Biochemist: An aspartate on a strand catches my eye in this target, the Immunity protein 63 domain-containing protein from Mycobacteriaceae.
The target sequence: MGPVLSQHGFAPDGATGDIEFGDLPAWSVFYRREDCKLQVCWSAREGGIDFLLASVDAPNEFGLLNKSKKWQFLLLLSDFDDGLSTPALDAAADVWWQWRRALFEAHFPAAHAALLAHE
The starting binder, a nanobody: QVQLVESGGGLVQAGGSLRLSCAASGSSFRINKMGWYRQAPGKQREVVATSTALDFINYADSVKGRFTISRDNDKNTVDLQMNNLKPEDTADYYCRATYLTRGSILYRYWGQGTQVTVSS

This is the structural model for those sequences.
């Protein structure tokens, strides 16, 4: 993910380390650019990895709690169908990461525009 | 399986108003986006208005100031108040729901549609 995020102007902006969500492990990694913030988050409770965007004034907080209510899911900010197929449940980790990279590339332009236009 | 049921369409004179309603039934998660799309004869389906559960709202430029989207999270409904209707608003109107599970997996649903006809 690093090279893809760097190509879109994101630089590393910290991480939560190991935290708990519903008594199970979770984490977020934060990235920043001049006009927005990105987080990549995971929880054992919910399974899987999600991308969230926020305005630059958002606190770096675990996105599934989102106490500030400033973090929005990338895929809910986008308003189009990407045509990508979800990997098989037993697919290898590199297949899942290839899919997540494609997902980010497909949706980030629209999600970014929607975030900046938000009233 | 989520099912979407639209209501409120019909025939109205230019300058009039209609309120569309869409109820989602079946299992649903709190993290979702619901909205309205429309398709006029001979045209591609276009977005009209969308709202997430966290009140992130978008409108098409052609309807801003005339249409208002609203959600009732308790009833799992999304409504579209359409004011100052014009003949150009004549179309089939479709409810759409997007439900995000964790791990960036989306489920997308369409309603069957409701016809809106605006006469001059």
């Amino acid at each position: 993910m690093g090279p893809v995020l760097s190509q879109h102007g994101f630089a590393p902006d910290g991480a939560t380390g190991d935290i708990e969500f519903g008594d199970l492990p979770a984490w977020s990694v934060f990235y920043r650019r001049e006009d927005c913030k990105l987080q990549v988050c995971w929880s054992a409770r919910e399974g899987g990895i999600d991308f969230l965007l926020a305005s630059v004034d958002a606190p770096n907080e675990f996105g599934l709690l989102n106490k500030s209510k400033k973090w929005q899911f990338l895929l809910l900010l986008s308003d189009f169908d990407d045509g990508l197929s979800t990997p098989a449940l037993d697919a290898a980790a590199d297949v899942w990461w290839q899919w997540r990279r494609a997902l980010f590339e497909a949706h980030f332009p629209a999600a970014h525009a929607a975030l900046l236009a938000h009233e | 399986q989520v099912q979407l049921v639209e209501s409120g369409g019909g025939l109205v004179q230019a300058g009039g108003s209609l309120r569309l309603s869409c109820a989602a039934s079946g299992s649903s998660f709190r993290i979702n986006k619901m909205g309205w799309y429309r398709q006029a004869p001979g045209k591609q389906r276009e977005v009209v208005a969308t709202s997430t559960a966290l009140d992130f709202i978008n409108y098409a430029d052609s309807v801003k100031g005339r249409f208002t989207i609203s959600r009732d999270n308790d009833k799992n409904t999304v409504d579209l108040q359409m004011n100052n209707l014009k003949p150009e608003d004549t179309a089939d109107y479709y409810c759409r729901a997007t439900y995000l599970t964790r791990g960036s997996i989306l489920y997308r649903y369409w309603g069957q549609g409701t016809q809106v006809t605006v006469s001059s």
Numbering runs sequentially along each chain, so these aren't standard antibody numbers. The aspartate is the target's D50. What meets it at the start?

Structural biologist: Two neighbours in the binder's CDR3. G103 hydrogen-bonds to it through its backbone, and S104 through both backbone and side chain. Nearby, the binder's L100 rests on the target's F73, L75 and L76, while its R96 and R108 form salt bridges with the target's D81. Bear in mind that the structures and the effects on binding are all computed; nothing here has been tested at the bench.

Biochemist: Start with a double variant, N32->D in CDR1 with D55->G in CDR2. How would these mutations change the interaction with the target?

Structural biologist: They likely wouldn't change it; predicted binding is about the same, so the starting design stays the current lead. N32 only grazes the target's L76, whereas D32 rests firmly against it. D55 has a glancing contact with H118, and G55 has none that lasts. Elsewhere, R102 gains a salt bridge with D50, but I31 leaves F73. Perhaps these small gains and losses cancel.

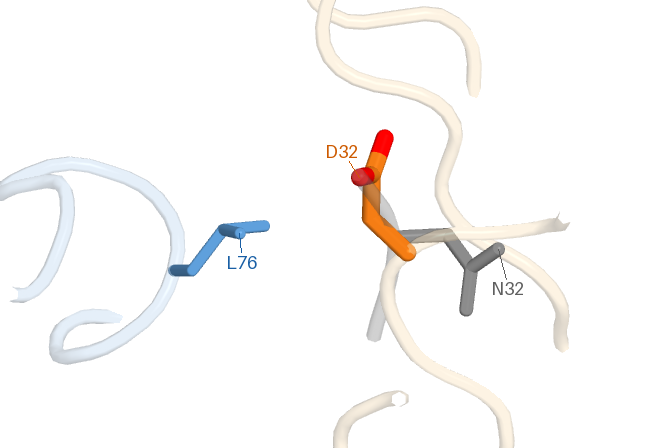
N32->D beside the target's L76, with the old side chain in gray, the new one in orange and the target in blue. Throughout, dashed lines are the polar contacts of just the one model drawn; the text follows the consensus of the predictions, so the two can differ.

Biochemist: Now the starting design with N32->D, L54->Y in CDR2 and S104->R in CDR3. Does this variant weaken or strengthen the association of the binder with the target?

Structural biologist: It strengthens it, by prediction, and all three mutations carry forward into the current lead. L54 makes only light contacts, while Y54 packs against F73 and L76 and its backbone hydrogen-bonds to Q72. S104's hydrogen bonds to I49 and D50 give way to R104's salt bridges with E46 and D50. D55, still present here, also pairs with K69. A positive side chain plausibly suits that acidic pair, though the three mutations can't be credited separately.

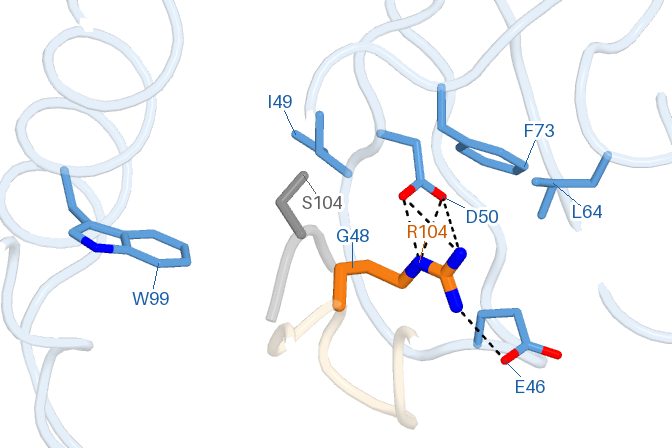
S104->R among the target's E46, G48, I49, D50, L64, F73 and W99.

Biochemist: Staying in CDR2, take T52->R with Y54->F. Tighter or looser binding after these mutations?

Structural biologist: Looser, according to the model, so neither is kept. R52 does gain something: its side chain hydrogen-bonds to the backbone of L76 and L77 and packs on both. But F54 sits against N66 instead of F73 and L76, the backbone bond to Q72 goes, and D55 loses its salt bridge with K69. The likely reading is that the new arginine contacts don't repay those losses, but the pair can't be separated.

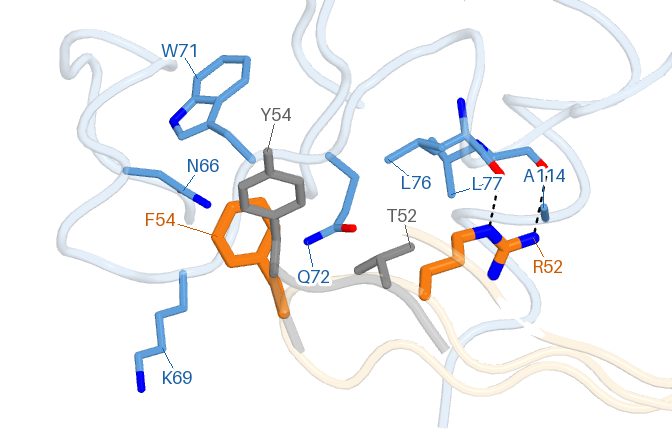
T52->R and Y54->F near the target's N66, K69, W71, Q72, L76, L77 and A114.

Biochemist: T50, at the start of CDR2, has no steady contact with the target. Does T50->M make this binder a better binder?

Structural biologist: No, a worse one is predicted, and T50 stays. M50 doesn't make a steady contact either. The one recorded change is at a distance, where the binder's Y37 no longer packs on D79. That loss may contribute, but the contacts don't really explain the result.

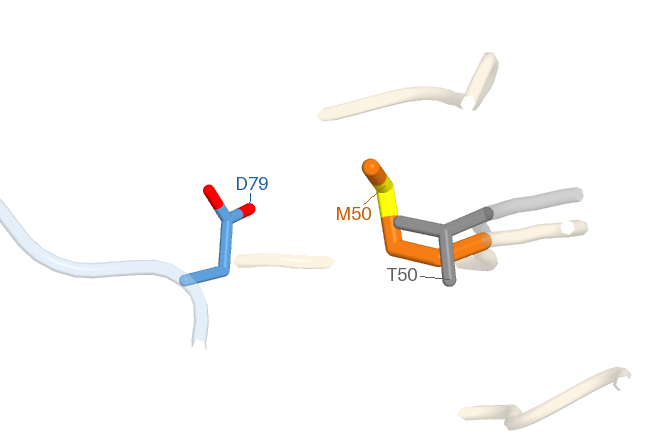
T50->M, with the target's D79 drawn.

Biochemist: R102, in CDR3, lightly touches the target's A44, R45, E46 and G47. True or false: the R102->S variant binds the target less tightly than the current lead does.

Structural biologist: True, it is expected to bind less tightly, so R102 stays. S102 has only light contacts too, now with E46, G48, I49 and D50, and Y54 loses its backbone hydrogen bond to Q72. Serine gives up both length and positive charge, which may matter beside an acid like E46.

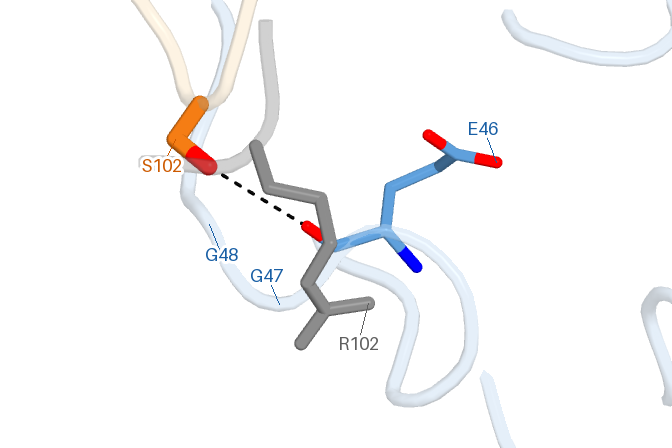
R102->S near the target's E46, G47 and G48, with the old binder laid onto the new pose.

Biochemist: F56 in CDR2 packs on Q72, L77, L115 and H118, and L106 in CDR3 packs on L75. Does combining F56->N with L106->I weaken binding?

Structural biologist: No, it's predicted to strengthen it, and both mutations join the current lead. That may surprise, because N56 keeps only Q72, while I106 stays on L75. The pose shifts, however. N58 now packs on H118 and hydrogen-bonds to it, and R108's side chain hydrogen-bonds to the backbone of L75. These new polar contacts may outweigh the lost greasy ones, but credit can't be split between the two mutations.

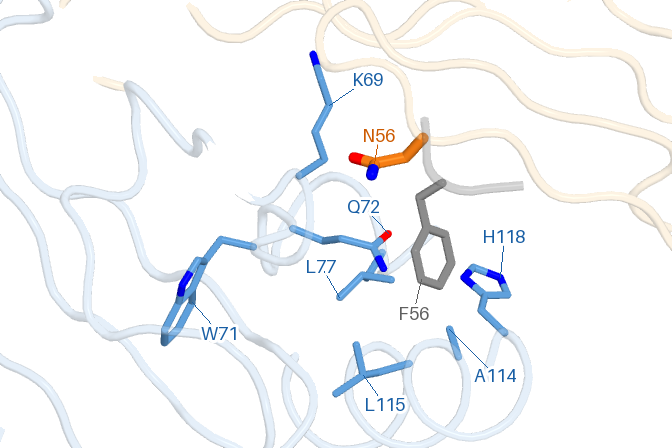
F56->N near the target's K69, W71, Q72, L77, A114, L115 and H118.

Biochemist: Then consider Y54->L, N56->F and I106->L together. How would they change the interaction with the target?

Structural biologist: They would weaken it, the predictions say, and the current lead is unchanged. F56 regains broad packing on Q72, L77, A114, L115 and H118. But L54 moves from F73 and L76 to K69, and L106 from L75 to D79. The pose shifts, Y37 loses its contacts with D79, and D55 loses its salt bridge with K69. Extra hydrophobic contact at 56 apparently doesn't make up for the rest, though no single mutation can be blamed.

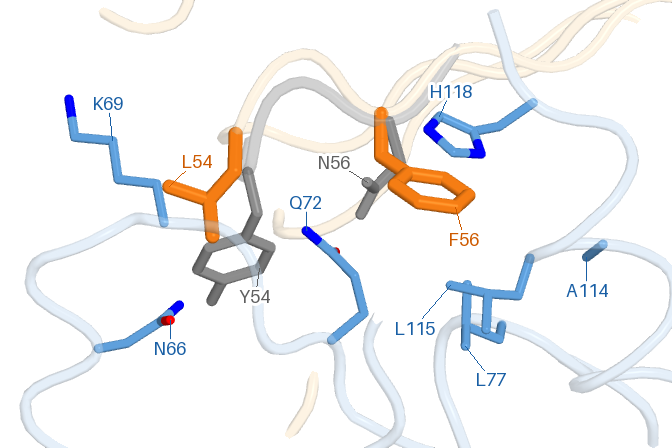
Y54->L and N56->F near the target's N66, K69, Q72, L77, A114, L115 and H118, with the old binder laid onto the new pose.

Biochemist: Here's a wider change: K33->F in CDR1, with T101->I and R108->Q in CDR3. Does this variant weaken or strengthen the association of the binder with the target?

Structural biologist: It weakens it, by a large predicted margin, and none of the three is kept. In the current lead, K33 has a salt bridge with D79 and a side-chain hydrogen bond to the backbone of L76. R108's side chain bonds to the backbone of L75, S78 and F80, while T101 merely brushes E46. The model can't place the variant reliably, so its new contacts are unknown. Removing two positive charges near D79 is a plausible cause, but the mutations came together.

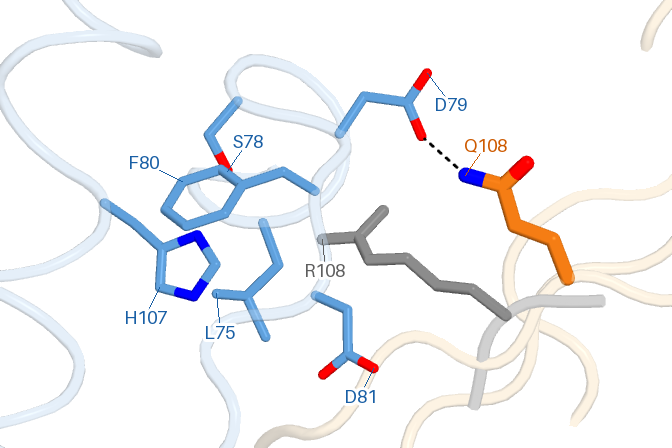
R108->Q near the target's L75, S78, D79, F80, D81 and H107.

Biochemist: What about two histidines in CDR3, G103->H and R104->H? Tighter or looser binding after these mutations?

Structural biologist: Much looser, on the model's estimate, so G103 and R104 remain. G103 shares a backbone-to-backbone hydrogen bond with E46; H103 packs on L89 instead. H104 still packs on G48, I49 and D50 and hydrogen-bonds to D50, but the salt bridges with E46 and D50 are gone. Histidine is mostly uncharged at neutral pH, which may explain part of the loss. The two positions can't be told apart here.

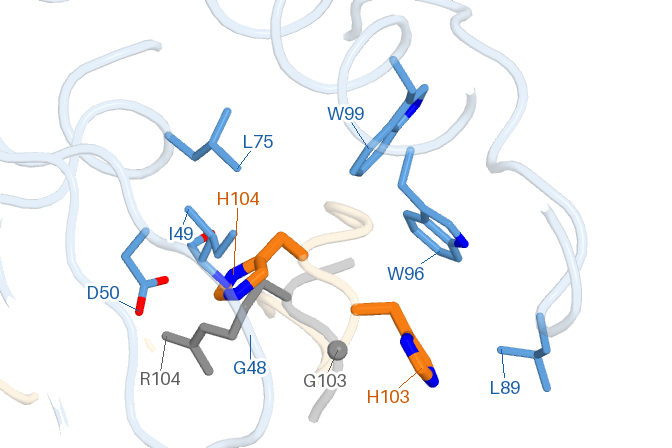
G103->H and R104->H near the target's G48, I49, D50, L75, L89, W96 and W99.

Biochemist: Suppose Y54->N, R104->S and I106->L are combined. Does that make this binder a better binder?

Structural biologist: No, a far worse one is predicted, and all three are dropped. N54 has no lasting contact where Y54 covers F73 and L76. S104 hydrogen-bonds to I49 and D50 but can't form salt bridges. L106 stays on L75. R102 swings onto D50, L64 and F73, yet D55 loses its pairing with K69. Losing an aromatic ring and a positive charge together probably hurts, in shares that remain unknown.

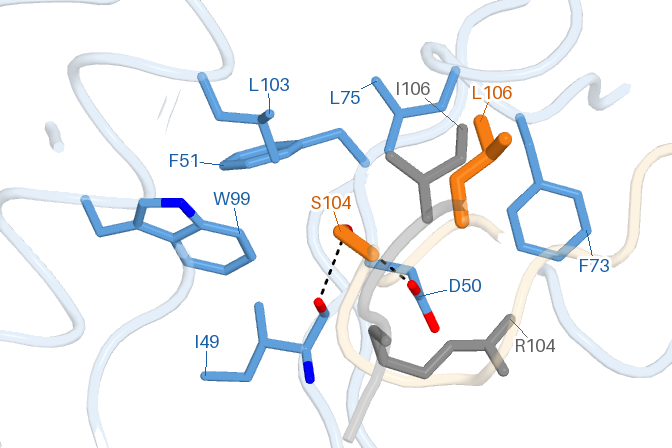
R104->S and I106->L near the target's I49, D50, F51, F73, L75, W99 and L103.

Biochemist: Back to position 56, this time alone. True or false: the N56->Y variant binds the target less tightly than the current lead does.

Structural biologist: False; predicted binding is roughly equal, and N56 is retained. Both side chains pack on Q72, and the only recorded loss is the binder's L100 coming off L76. With its main contact unchanged, this position seems to tolerate either residue.

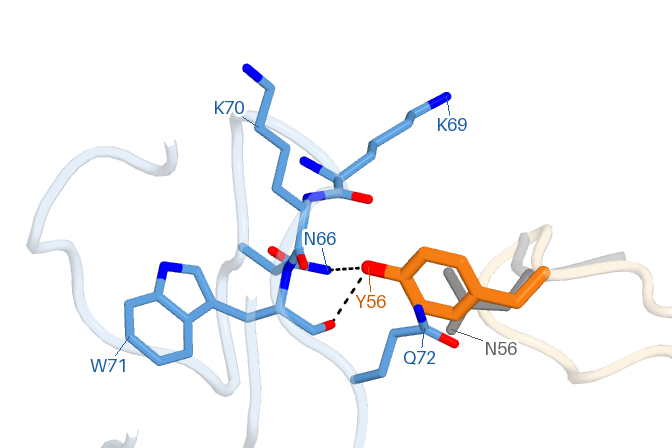
N56->Y near the target's N66, K69, K70, W71 and Q72.

Biochemist: That L100 sits in CDR3 and packs on L76 in the current lead. Does L100->F weaken binding?

Structural biologist: No, it's predicted to strengthen it, and F100 enters the current lead. F100 packs on F73, L75 and L76, at the cost of R108's hydrogen bond to the backbone of F80. The larger aromatic side chain probably covers more of this hydrophobic patch. Since the mutation was made alone, the credit is its own.

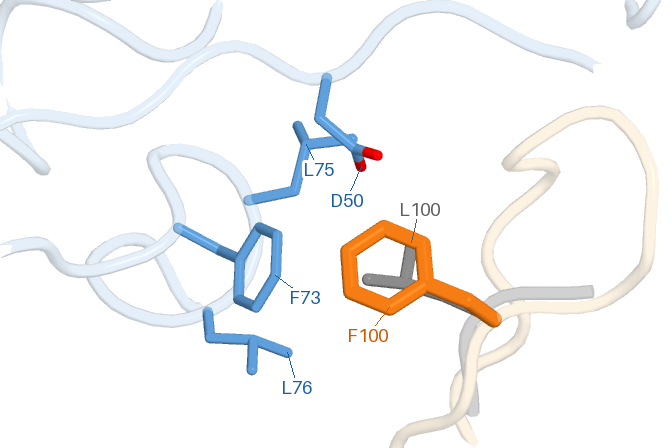
L100->F near the target's D50, F73, L75 and L76.

Biochemist: Next, two acids: N58->E in CDR2 and R102->D in CDR3. How would they change the interaction with the target?

Structural biologist: They would weaken it severely, if the model is right, so both are rejected. N58 packs on H118 and hydrogen-bonds to it, and R102's side chain hydrogen-bonds to the backbone of A44 and R45. The variant has no dependable modelled pose, so there are no new contacts to weigh. Negative charge probably sits badly on a surface that includes E46 and D50, but the two effects can't be separated.

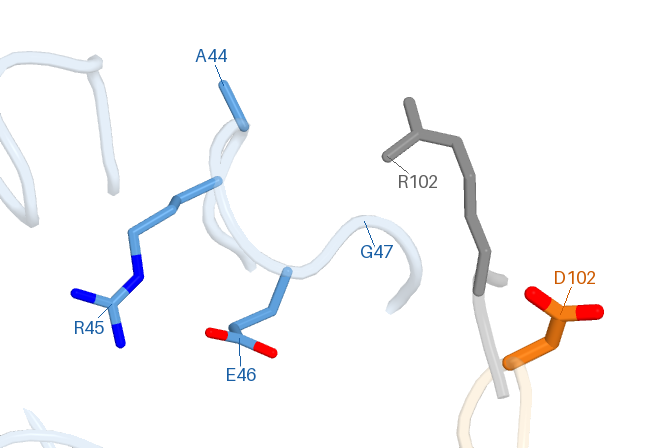
R102->D near the target's A44, R45, E46 and G47.

Biochemist: Now F100->P in CDR3. Does this variant weaken or strengthen the association of the binder with the target?

Structural biologist: It weakens it greatly, by prediction, and F100 stays. The phenylalanine's packing on F73, L75 and L76 has no reliable replacement, because the model doesn't settle on a pose. Proline is smaller and has no aromatic ring to offer that patch, a likely part of the problem.

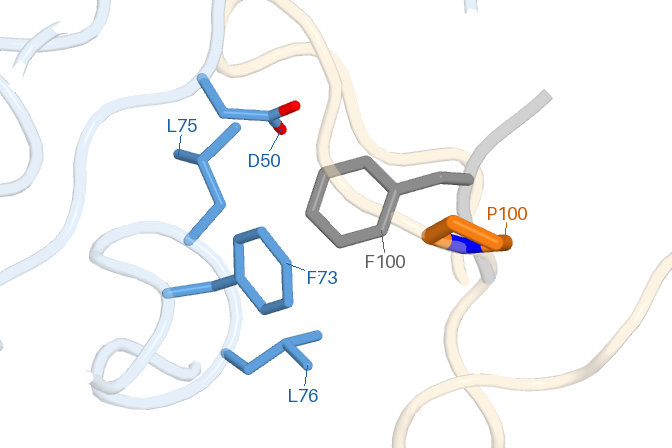
F100->P near the target's D50, F73, L75 and L76, with the variant laid onto the earlier design's pose.

Biochemist: And R102->H on its own? Tighter or looser binding after it?

Structural biologist: Far looser, the predictions suggest, so R102 holds its place. H102 actually gains visible contacts, packing on E46, D50 and F73 and hydrogen-bonding to D50. But the pose shifts: the binder's F100 comes off L75, and G103 loses its backbone bonds to the target's E46 and R100. Histidine is shorter than arginine and mostly uncharged, which may contribute, but the contacts don't fully account for so large a drop.

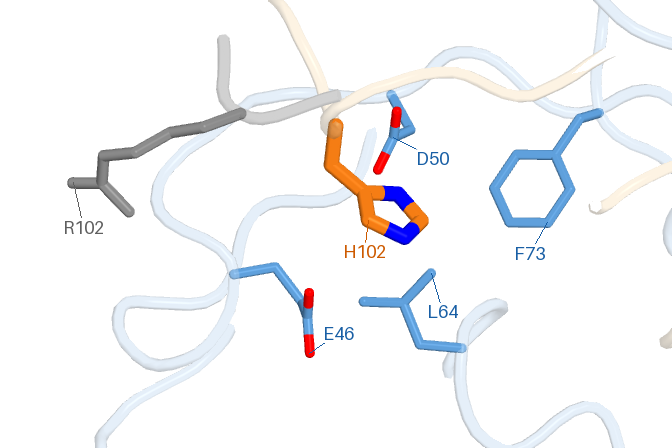
R102->H near the target's E46, D50, L64 and F73, with the old binder laid onto the new pose.

Biochemist: Try R104->S alone. Does it make this binder a better binder?

Structural biologist: No, a worse one, as modelled, and R104 is kept. S104 packs on G48 and hydrogen-bonds to D50, but both salt bridges, to E46 and D50, disappear. Serine has no charge to offer those acids, the likeliest reason for the loss. With nothing else mutated, this points to R104 itself.

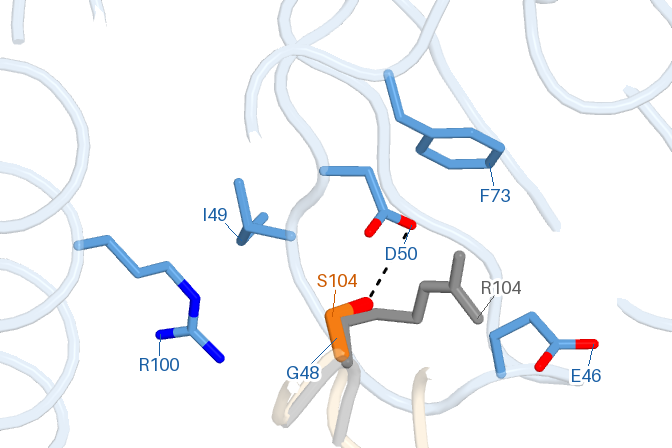
R104->S near the target's E46, G48, I49, D50, F73 and R100.

Biochemist: So which design comes out on top overall?

Structural biologist: The one carrying D32, Y54, N56, F100, R104 and I106, predicted to bind far better than the starting nanobody.
The final sequence: QVQLVESGGGLVQAGGSLRLSCAASGSSFRIDKMGWYRQAPGKQREVVATSTAYDNINYADSVKGRFTISRDNDKNTVDLQMNNLKPEDTADYYCRATYFTRGRIIYRYWGQGTQVTVSS

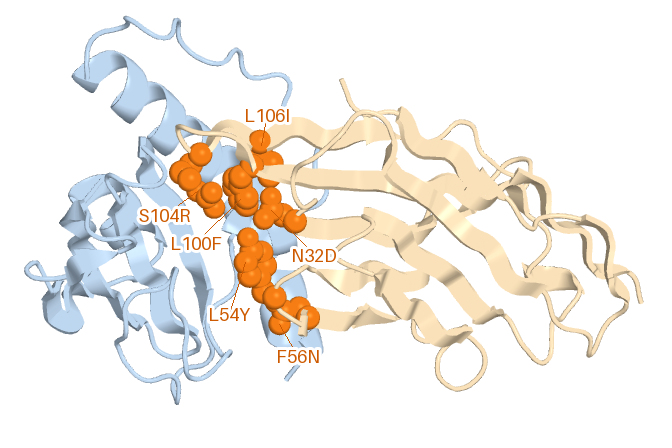
The whole final complex, with the target in pale blue, the binder in pale orange and the side chains that differ from the start as orange spheres.

Biochemist: What does this target want from a binder, then?

Structural biologist: The predictions favor an aromatic side chain at 100, over F73, L75 and L76: phenylalanine beats leucine, and proline fails badly. They favor arginine at 104, facing E46 and D50, where serine alone costs affinity in the model. They also favor arginine at 102, since serine and histidine each do worse there, even though histidine makes more contacts.

Other lessons are less certain. Tyrosine at 54 looks right for F73 and L76, but its replacements were always tested alongside other mutations. The same goes for the positive charges of K33 and R108 near D79, and for N58 at H118. Position 56 accepts asparagine or tyrosine about equally, and neither D32 nor the choice between isoleucine and leucine at 106 was ever isolated. T50 is best left alone, for reasons the contacts don't show.

What to avoid, on these predictions, is giving up positive charge near the target's acids, putting an acid at 102, or trading the aromatic at 100 for something smaller. Nor should contacts simply be counted: F56 touches more of the target than N56, yet the best predicted design does without it.